Shaping a nanobody against a bacterial replication protein

Near the end of the target, a bacterial replication protein, sat a phenylalanine whose ring lay against the starting nanobody's CDR1, CDR2 and framework at once. Acidic and basic side chains lined much of the surrounding site. All structures and outcomes here were computed, and none came from an experiment.

The target sequence: MTHRTKVVPNDKQALLDGKNYEMYNLDLMRKVFPRIIAEHDTAHNRVQRKPQIRDVIALYFYLLSYVDGKHTREDGTKSDRFGASFPSHEKISADLGIAAKRIKPLVDVLEANGLVRTKLKWNGKWYYVSFCPRITDEGYLVNADGEKVVPDNFMYLAR

The starting nanobody: QVQLVESGGGLVQAGGSLRLSCAASGFTDDIYLMAWYRQAPGKEREWVAAITVSWGTTRYADSVKGRFTISRDNAKNTVYLQMNSLKPEDTAVYYCNVRLSYWATKGNNYWGQGTQVTVSA

Here is the predicted structure of the unmutated complex.
């Protein structure tokens, strides 16, 4: 009788059982980021060398992966870390291979589209990442008032 | 409740300077960006300059680069537009604009009443 090597499950259930995952709205990749790329390319249609906008996708998901899930501190008070991601620019640059000077313009694009809110804290920059519960067919986020978040075109341009 | 109050407009000769101010009050939601727009008679409103609240990143329309400077007083939620080397084509009503973050619960876009800037030849 021959024995096969046991197969370790590599399916969706195994990921769910491991509990090291995060959910995101599928229309981010299907609708929002394709629209951002198109708008950025249109804003730079007269420039011979276009900035690398696709790094905005890597940056968003990198920030999402570090979102803090704790509601309360050990003393029972509400944590201001909940929903926040706070990697340093050095760490982002080292992990993603994005030049440090490019991070600020990429964050500006994310913020203009409602995907990130930045806050200056005493210990650095904090990023609150949107989980985007509603997205239009055209790929715009919808805020609490039911209004589309339409980025200002000047936010795609260099200073 | 929410108010945007512009000031500092007026009449000035070409080559002169003016400083516009916009005081923002009554906002309970996070402001993401403050900007200046202008509208000349018979023309569409056009963007002039913007400053982000978190980073302080400034951006300018090509027509004003090198002549205008936008700045913000964090403590007072006030934005300024320093306008130097003014030209007759800068004549317009200047509007303060406040954009709220995606997380705002009371609209996302607010406008001041405007302040007149007139530049004589």
């Amino acid at each position: 009788m021959t024995h096969r090597t046991k197969v370790v499950p590599n399916d969706k259930q195994a990921l769910l059982d491991g509990k090291n995952y995060e959910m995101y709205n599928l229309d981010l990749m299907r609708k929002v980021f394709p629209r951002i790329i198109a708008e950025h390319d249109t804003a730079h249609n007269r420039v011979q060398r276009k900035p690398q906008i696709r790094d905005v996708i890597a940056l968003y998901f990198y920030l999402l992966s570090y979102v803090d899930g704790k509601h309360t501190r050990e003393d029972g008070t509400k944590s201001d870390r909940f929903g926040a991601s706070f990697p340093s620019h050095e760490k982002i640059s080292a992990d993603l291979g994005i030049a440090a000077k490019r991070i600020k313009p990429l964050v500006d694009v994310l913020e203009a589209n409602g995907l990130v809110r930045t806050k200056l804290k005493w210990n650095g920059k904090w990023y609150y990442v949107s989980f985007c519960p509603r997205i239009t067919d055209e790929g715009y986020l919808v805020n609490a008032d039911g209004e589309k978040v339409v980025p200002d075109n000047f936010m795609y341009l260099a200073r | 409740q929410v108010q945007l109050v512009e000031s500092g407009g007026g009449l000035v000769q070409a080559g002169g300077s003016l400083r516009l101010s916009c005081a923002a009050s009554g906002f309970t939601d996070d402001i993401y960006l403050m900007a200046w727009y202008r509208q000349a008679p018979g023309k569409e409103r056009e963007w002039v300059a913007a400053i982000t609240v978190s980073w302080g990143t400034t951006r300018y329309a090509d027509s004003v680069k090198g002549r205008f400077t936008i700045s913000r007083d964090n403590a007072k939620n006030t934005v300024y537009l320093q306008m130097n080397s003014l030209k007759p084509e800068d004549t317009a009503v200047y509007y303060c604009n406040v954009r709220l973050s995606y997380w705002a619960t009371k609209g996302n876009n607010y406008w001041g009443q405007g302040t007149q800037v007139t530049v004589s030849a």

Each mutant was built on the running best, initially the starting nanobody, and compared with it. The first changed T to H at position 57 in CDR2, where threonine rested against target R159. Predicted affinity was far lower. No reliable pose emerged, so contacts could not explain the drop.

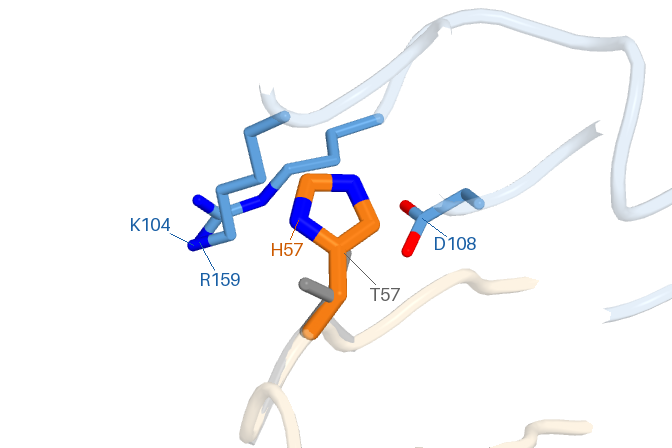
T to H at position 57, overlaid on the earlier pose, with the old side chain gray, the new orange, and target K104, D108 and R159 blue. The close-ups each come from a single predicted structure, whose polar contacts are dashed; the discussion ignores those that don't recur across predictions.

The next mutant changed T to R at position 57, beside target R159, and K to S at position 106 in CDR3, which grazed target D145. It came out far behind in the prediction, again without a dependable pose. Repulsion between arginines was conceivable, but neither change was isolated.

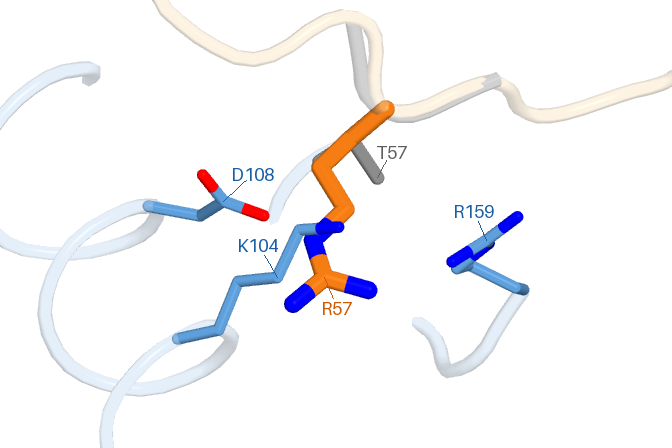
T to R at position 57, overlaid on the earlier pose near target K104, D108 and R159.

Y to F at position 32 in CDR1 came with R to S at position 59 in CDR2. The tyrosine touched target E111 and A112, while the arginine formed a salt bridge with target D108 and hydrogen bonds to the backbone of F154 and L157. The pair was predicted to be severely damaging. No trustworthy pose resulted, though losing the arginine's network was a plausible cause.

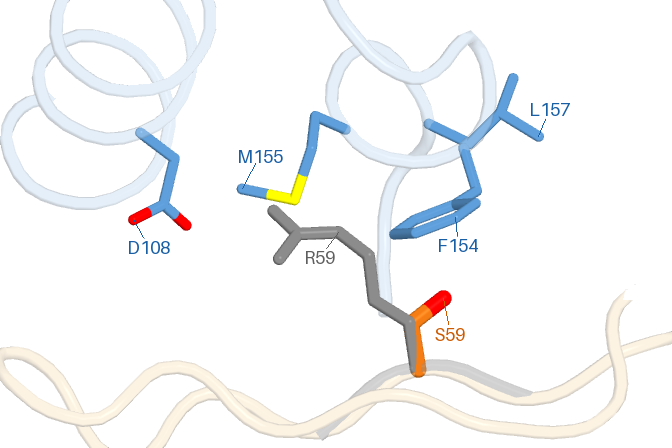
R to S at position 59, overlaid on the earlier pose near target D108, F154, M155 and L157.

In CDR3, S to W at position 101 replaced a serine that scarcely reached target R117. This was predicted to boost binding and became the running best. The tryptophan lay against target E111 and R117, probably covering surface that serine left bare. Nanobody T57 also gained a hydrogen bond to target D108.

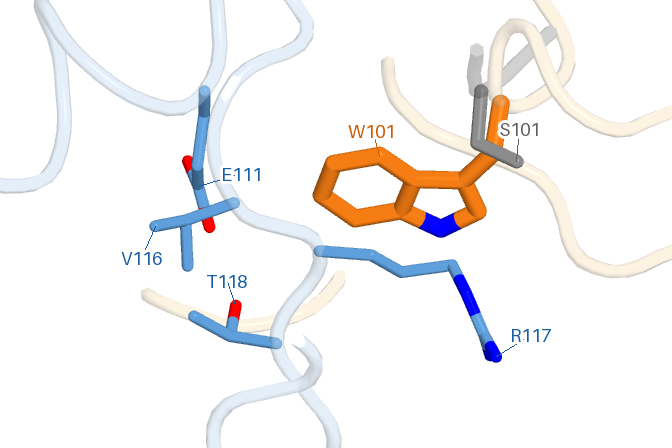
S to W at position 101, with target E111 and R117.

T to H at position 57 was then tried on this background, where threonine hydrogen-bonded to target K104 and D108. Predicted affinity was lower. Histidine bonded to target D108 and R159, but nanobody S54 lost its bond to the backbone of target T118, suggesting that the larger residue disturbed the loop.

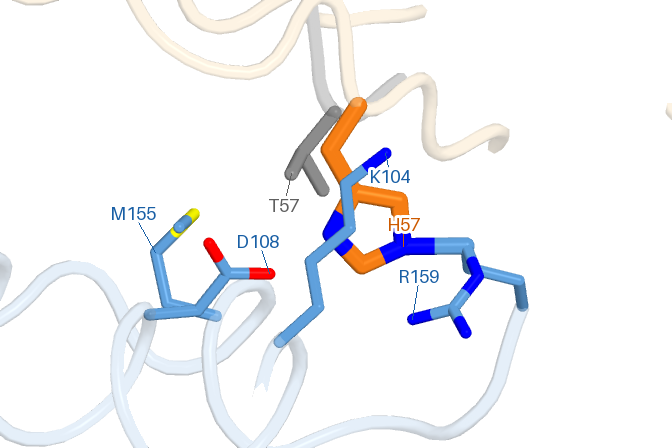
T to H at position 57, with target K104, D108 and R159.

D to E at position 30 lengthened a CDR1 side chain that formed salt bridges with target R117 and K119. The change was predicted to be tolerated but was not kept. Glutamate preserved those bridges, so charge seemed to matter more than length.

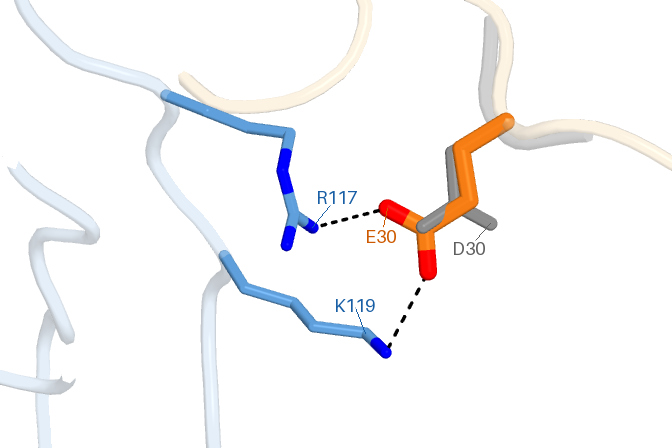
D to E at position 30, with target R117 and K119.

Another mutant combined R to M at position 59, the partner of target D108, with Y to K at position 102 in CDR3, which touched target G114 and V149. It came out behind in the prediction. Lysine paired with target D152, while methionine lay against target F154, M155 and A158 without arginine's polar bonds. That loss may have outweighed the new salt bridge.

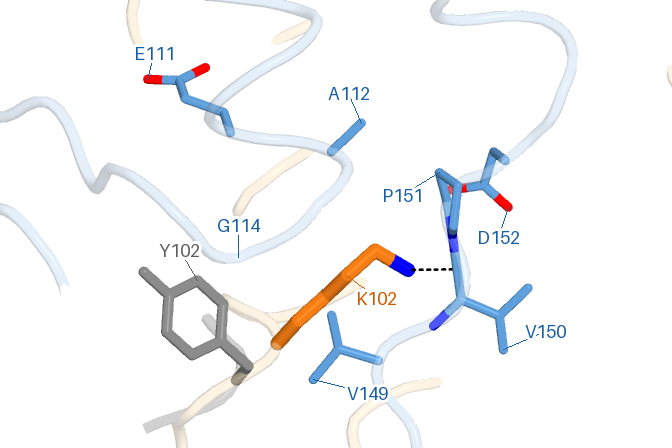
Y to K at position 102, with target A112, V149, V150 and D152.

W to I at position 101 exchanged the ring lying on target E111 and R117 for a branched side chain. Predicted binding was sharply diminished. Isoleucine reached R117 but, like serine, missed E111, implying that this spot rewarded breadth more than hydrophobicity alone.

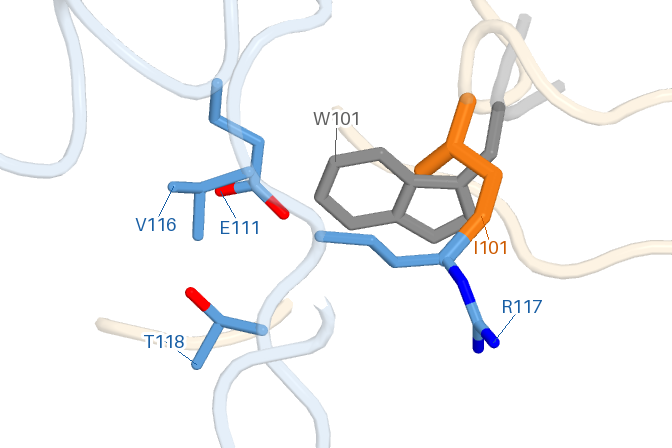
W to I at position 101, with target E111 and R117.

N to Y at position 108 enlarged a CDR3 residue that brushed target N143 and E147. Predicted affinity hardly moved, and asparagine stayed. Tyrosine leaned on target N143 and hydrogen-bonded to it, perhaps too near the rim to count.

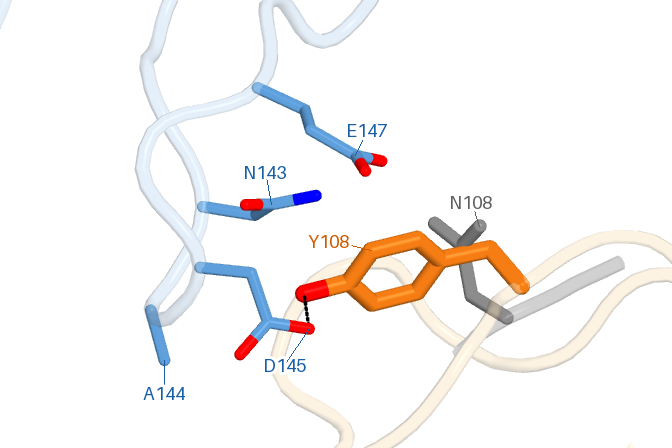
N to Y at position 108, with target N143 and E147.

Y to Q at position 32 removed a ring resting on target E111. The mutant fell far behind in the prediction. Glutamine bonded to that residue's backbone, but nanobody S54, W55 and R59 lost hydrogen bonds. The ring probably helped seat the neighboring CDR2 loop.

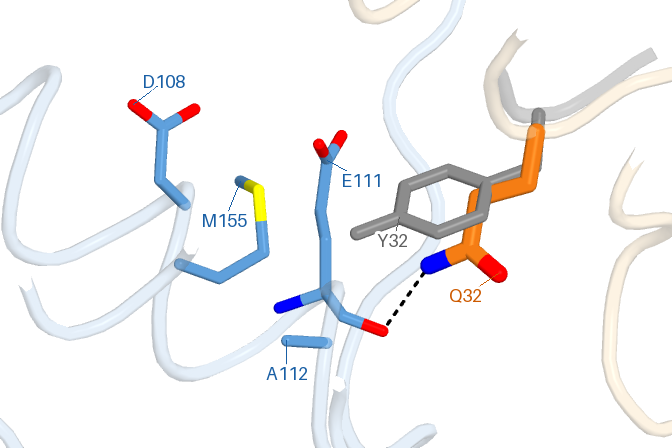
Y to Q at position 32, with target E111 and A112.

T to D at position 58 put an acid in CDR2 where threonine skimmed target R159. The prediction was essentially unchanged, as was the running best. Aspartate made no lasting target contact, despite the opposite charge nearby.

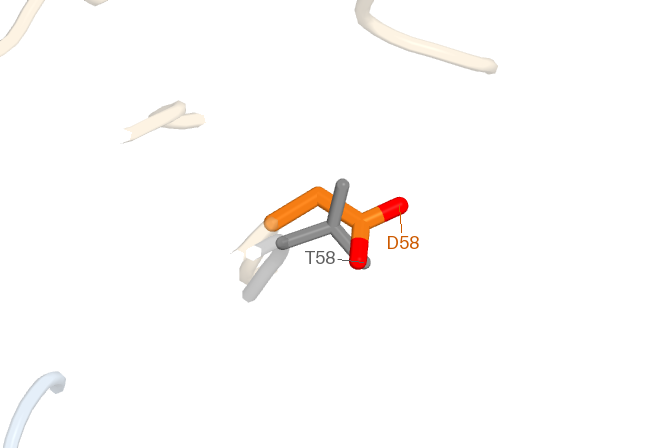
T to D at position 58, with no target residue near enough to draw.

L to R at position 33 in CDR1 accompanied Y to P at position 102. Leucine had touched target F154, and tyrosine target G114 and V149. Together they were predicted to be advantageous, and both entered the running best. Arginine stayed on target F154 and added a salt bridge to D152, while proline kept tyrosine's contacts and bonded through its backbone to target N143. Either could have supplied the gain.

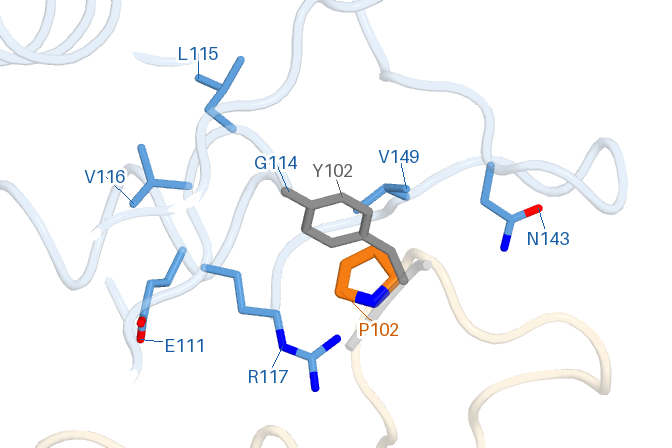
Y to P at position 102, with target G114, N143 and V149.

W to Q at position 55 replaced a CDR2 ring that spread across target H89, K104, V107, K125 and Y127 and bonded to T118. Predicted affinity was higher, making this the running best. Glutamine fitted against target K104, V107 and D108 and hydrogen-bonded to T118 and K125. A slim, flexible amide apparently suited these charged surroundings better.

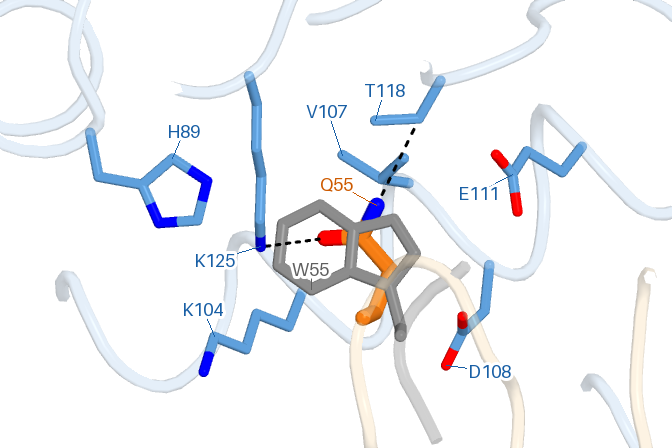
W to Q at position 55, with target K104, V107, D108, T118 and K125.

R to L at position 33 was paired with T to S at position 105 in CDR3. The arginine bridged to target D152, and the threonine bonded to target D145. The mutant came out level in the prediction and was not adopted. Leucine still touched target F154, but both polar links disappeared, suggesting that neither was essential.

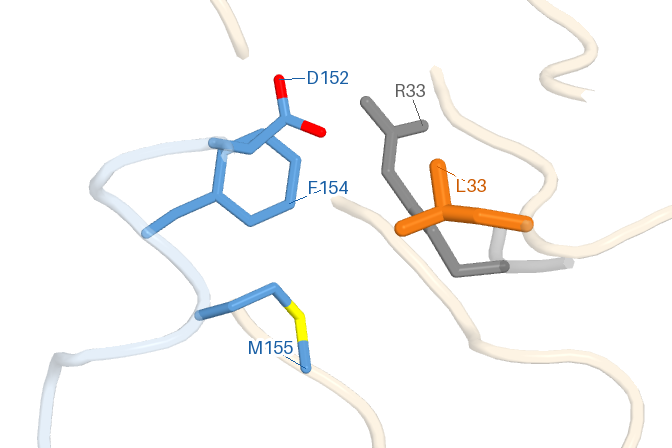
R to L at position 33, with target D152, F154 and M155.

In CDR2, S to Y at position 54 came with Q to Y at position 55. Serine had hydrogen-bonded to target E111, and glutamine to target T118 and K125. The combination was predicted to diminish binding greatly. The rings touched the target but made none of those bonds, so bulk seemed a poor substitute, though the blame could not be divided.

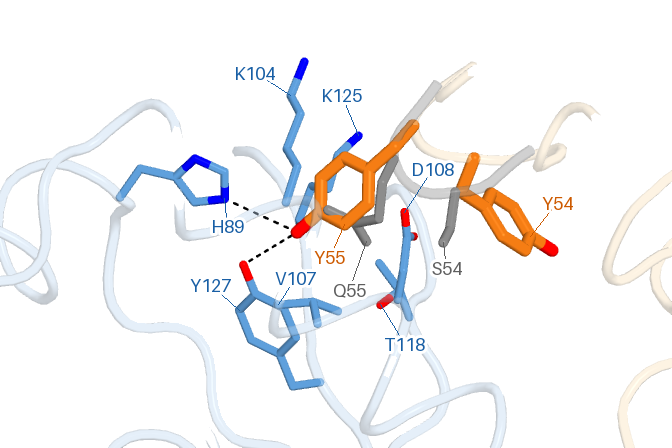
S to Y at position 54 and Q to Y at position 55, with target K104, V107, T118 and K125.

P to F at position 102 replaced a proline that by now only grazed target D145. Predicted affinity was similar, and proline remained. Phenylalanine settled on target G114 and V149 while nanobody W103 lost contact with target A112 and V149, possibly an even trade.

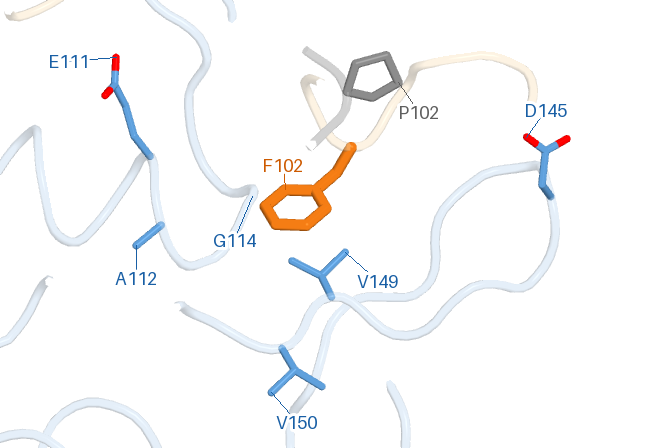
P to F at position 102, with target G114, D145 and V149.

Y to R at position 32 was combined with R to H at position 59. Tyrosine now lay on target M155, and arginine held target D108 and the backbone around F154. The pair was predicted to be damaging. The new arginine bridged to target D152, but histidine merely rested on target F154, M155 and A158. Again, a fresh salt bridge apparently failed to cover the losses.

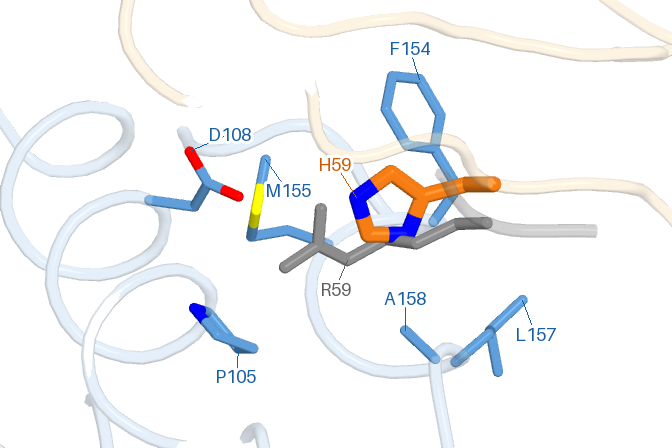
R to H at position 59, with target D108, F154, M155 and A158.

A to S at position 104 added a hydroxyl to a CDR3 residue touching target V149. The change was predicted to be neutral and was not carried forward. Serine only brushed target N143, hinting that alanine's contact contributed little.

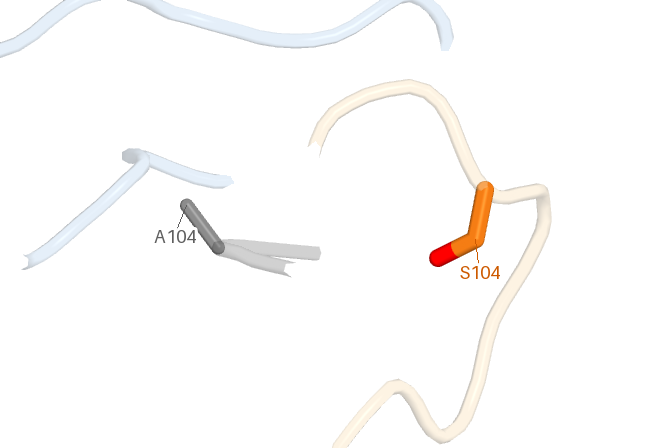
A to S at position 104, with the old nanobody overlaid on the new pose and no target residue near enough to draw.

The best design overall carried L to R at position 33, W to Q at position 55, S to W at position 101 and Y to P at position 102. Its predicted affinity was far higher than the start's, and its interface was modelled with confidence.

The final sequence: QVQLVESGGGLVQAGGSLRLSCAASGFTDDIYRMAWYRQAPGKEREWVAAITVSQGTTRYADSVKGRFTISRDNAKNTVYLQMNSLKPEDTAVYYCNVRLWPWATKGNNYWGQGTQVTVSA

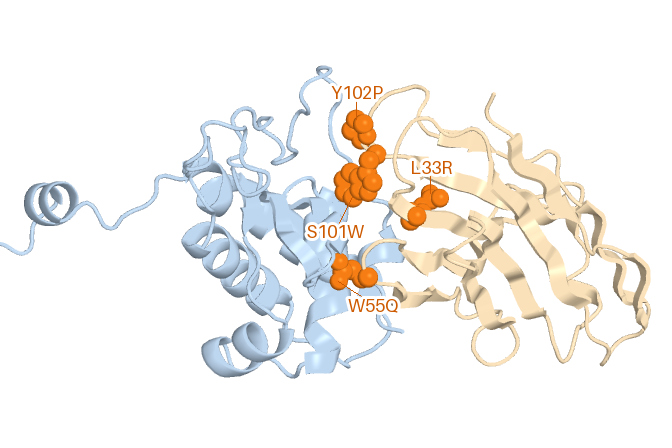
The final complex, with the target pale blue, the nanobody pale orange and the changed side chains as orange spheres.

The predictions favored a broad aromatic side chain at nanobody position 101, against target E111 and R117, and compact polar residues at 54, 55 and 57, bonding to target E111, T118, K125 and D108. They favored keeping tyrosine at 32 and arginine at 59, which linked target D108 to the backbone near F154, although that arginine was never changed alone. Nanobody R33, W47 and A50 enclosed target F154, with leucine apparently also acceptable at 33, while nanobody acids at 29 and 30 met target R117, and nanobody R99 met target D152.

Nanobody positions 58, 102, 104 and 108 allowed some freedom. The changes to avoid, by these predictions, were shrinking 101, removing the ring at 32, enlarging 57, placing tyrosines at both 54 and 55, and surrendering the polar network at 59 for a salt bridge elsewhere.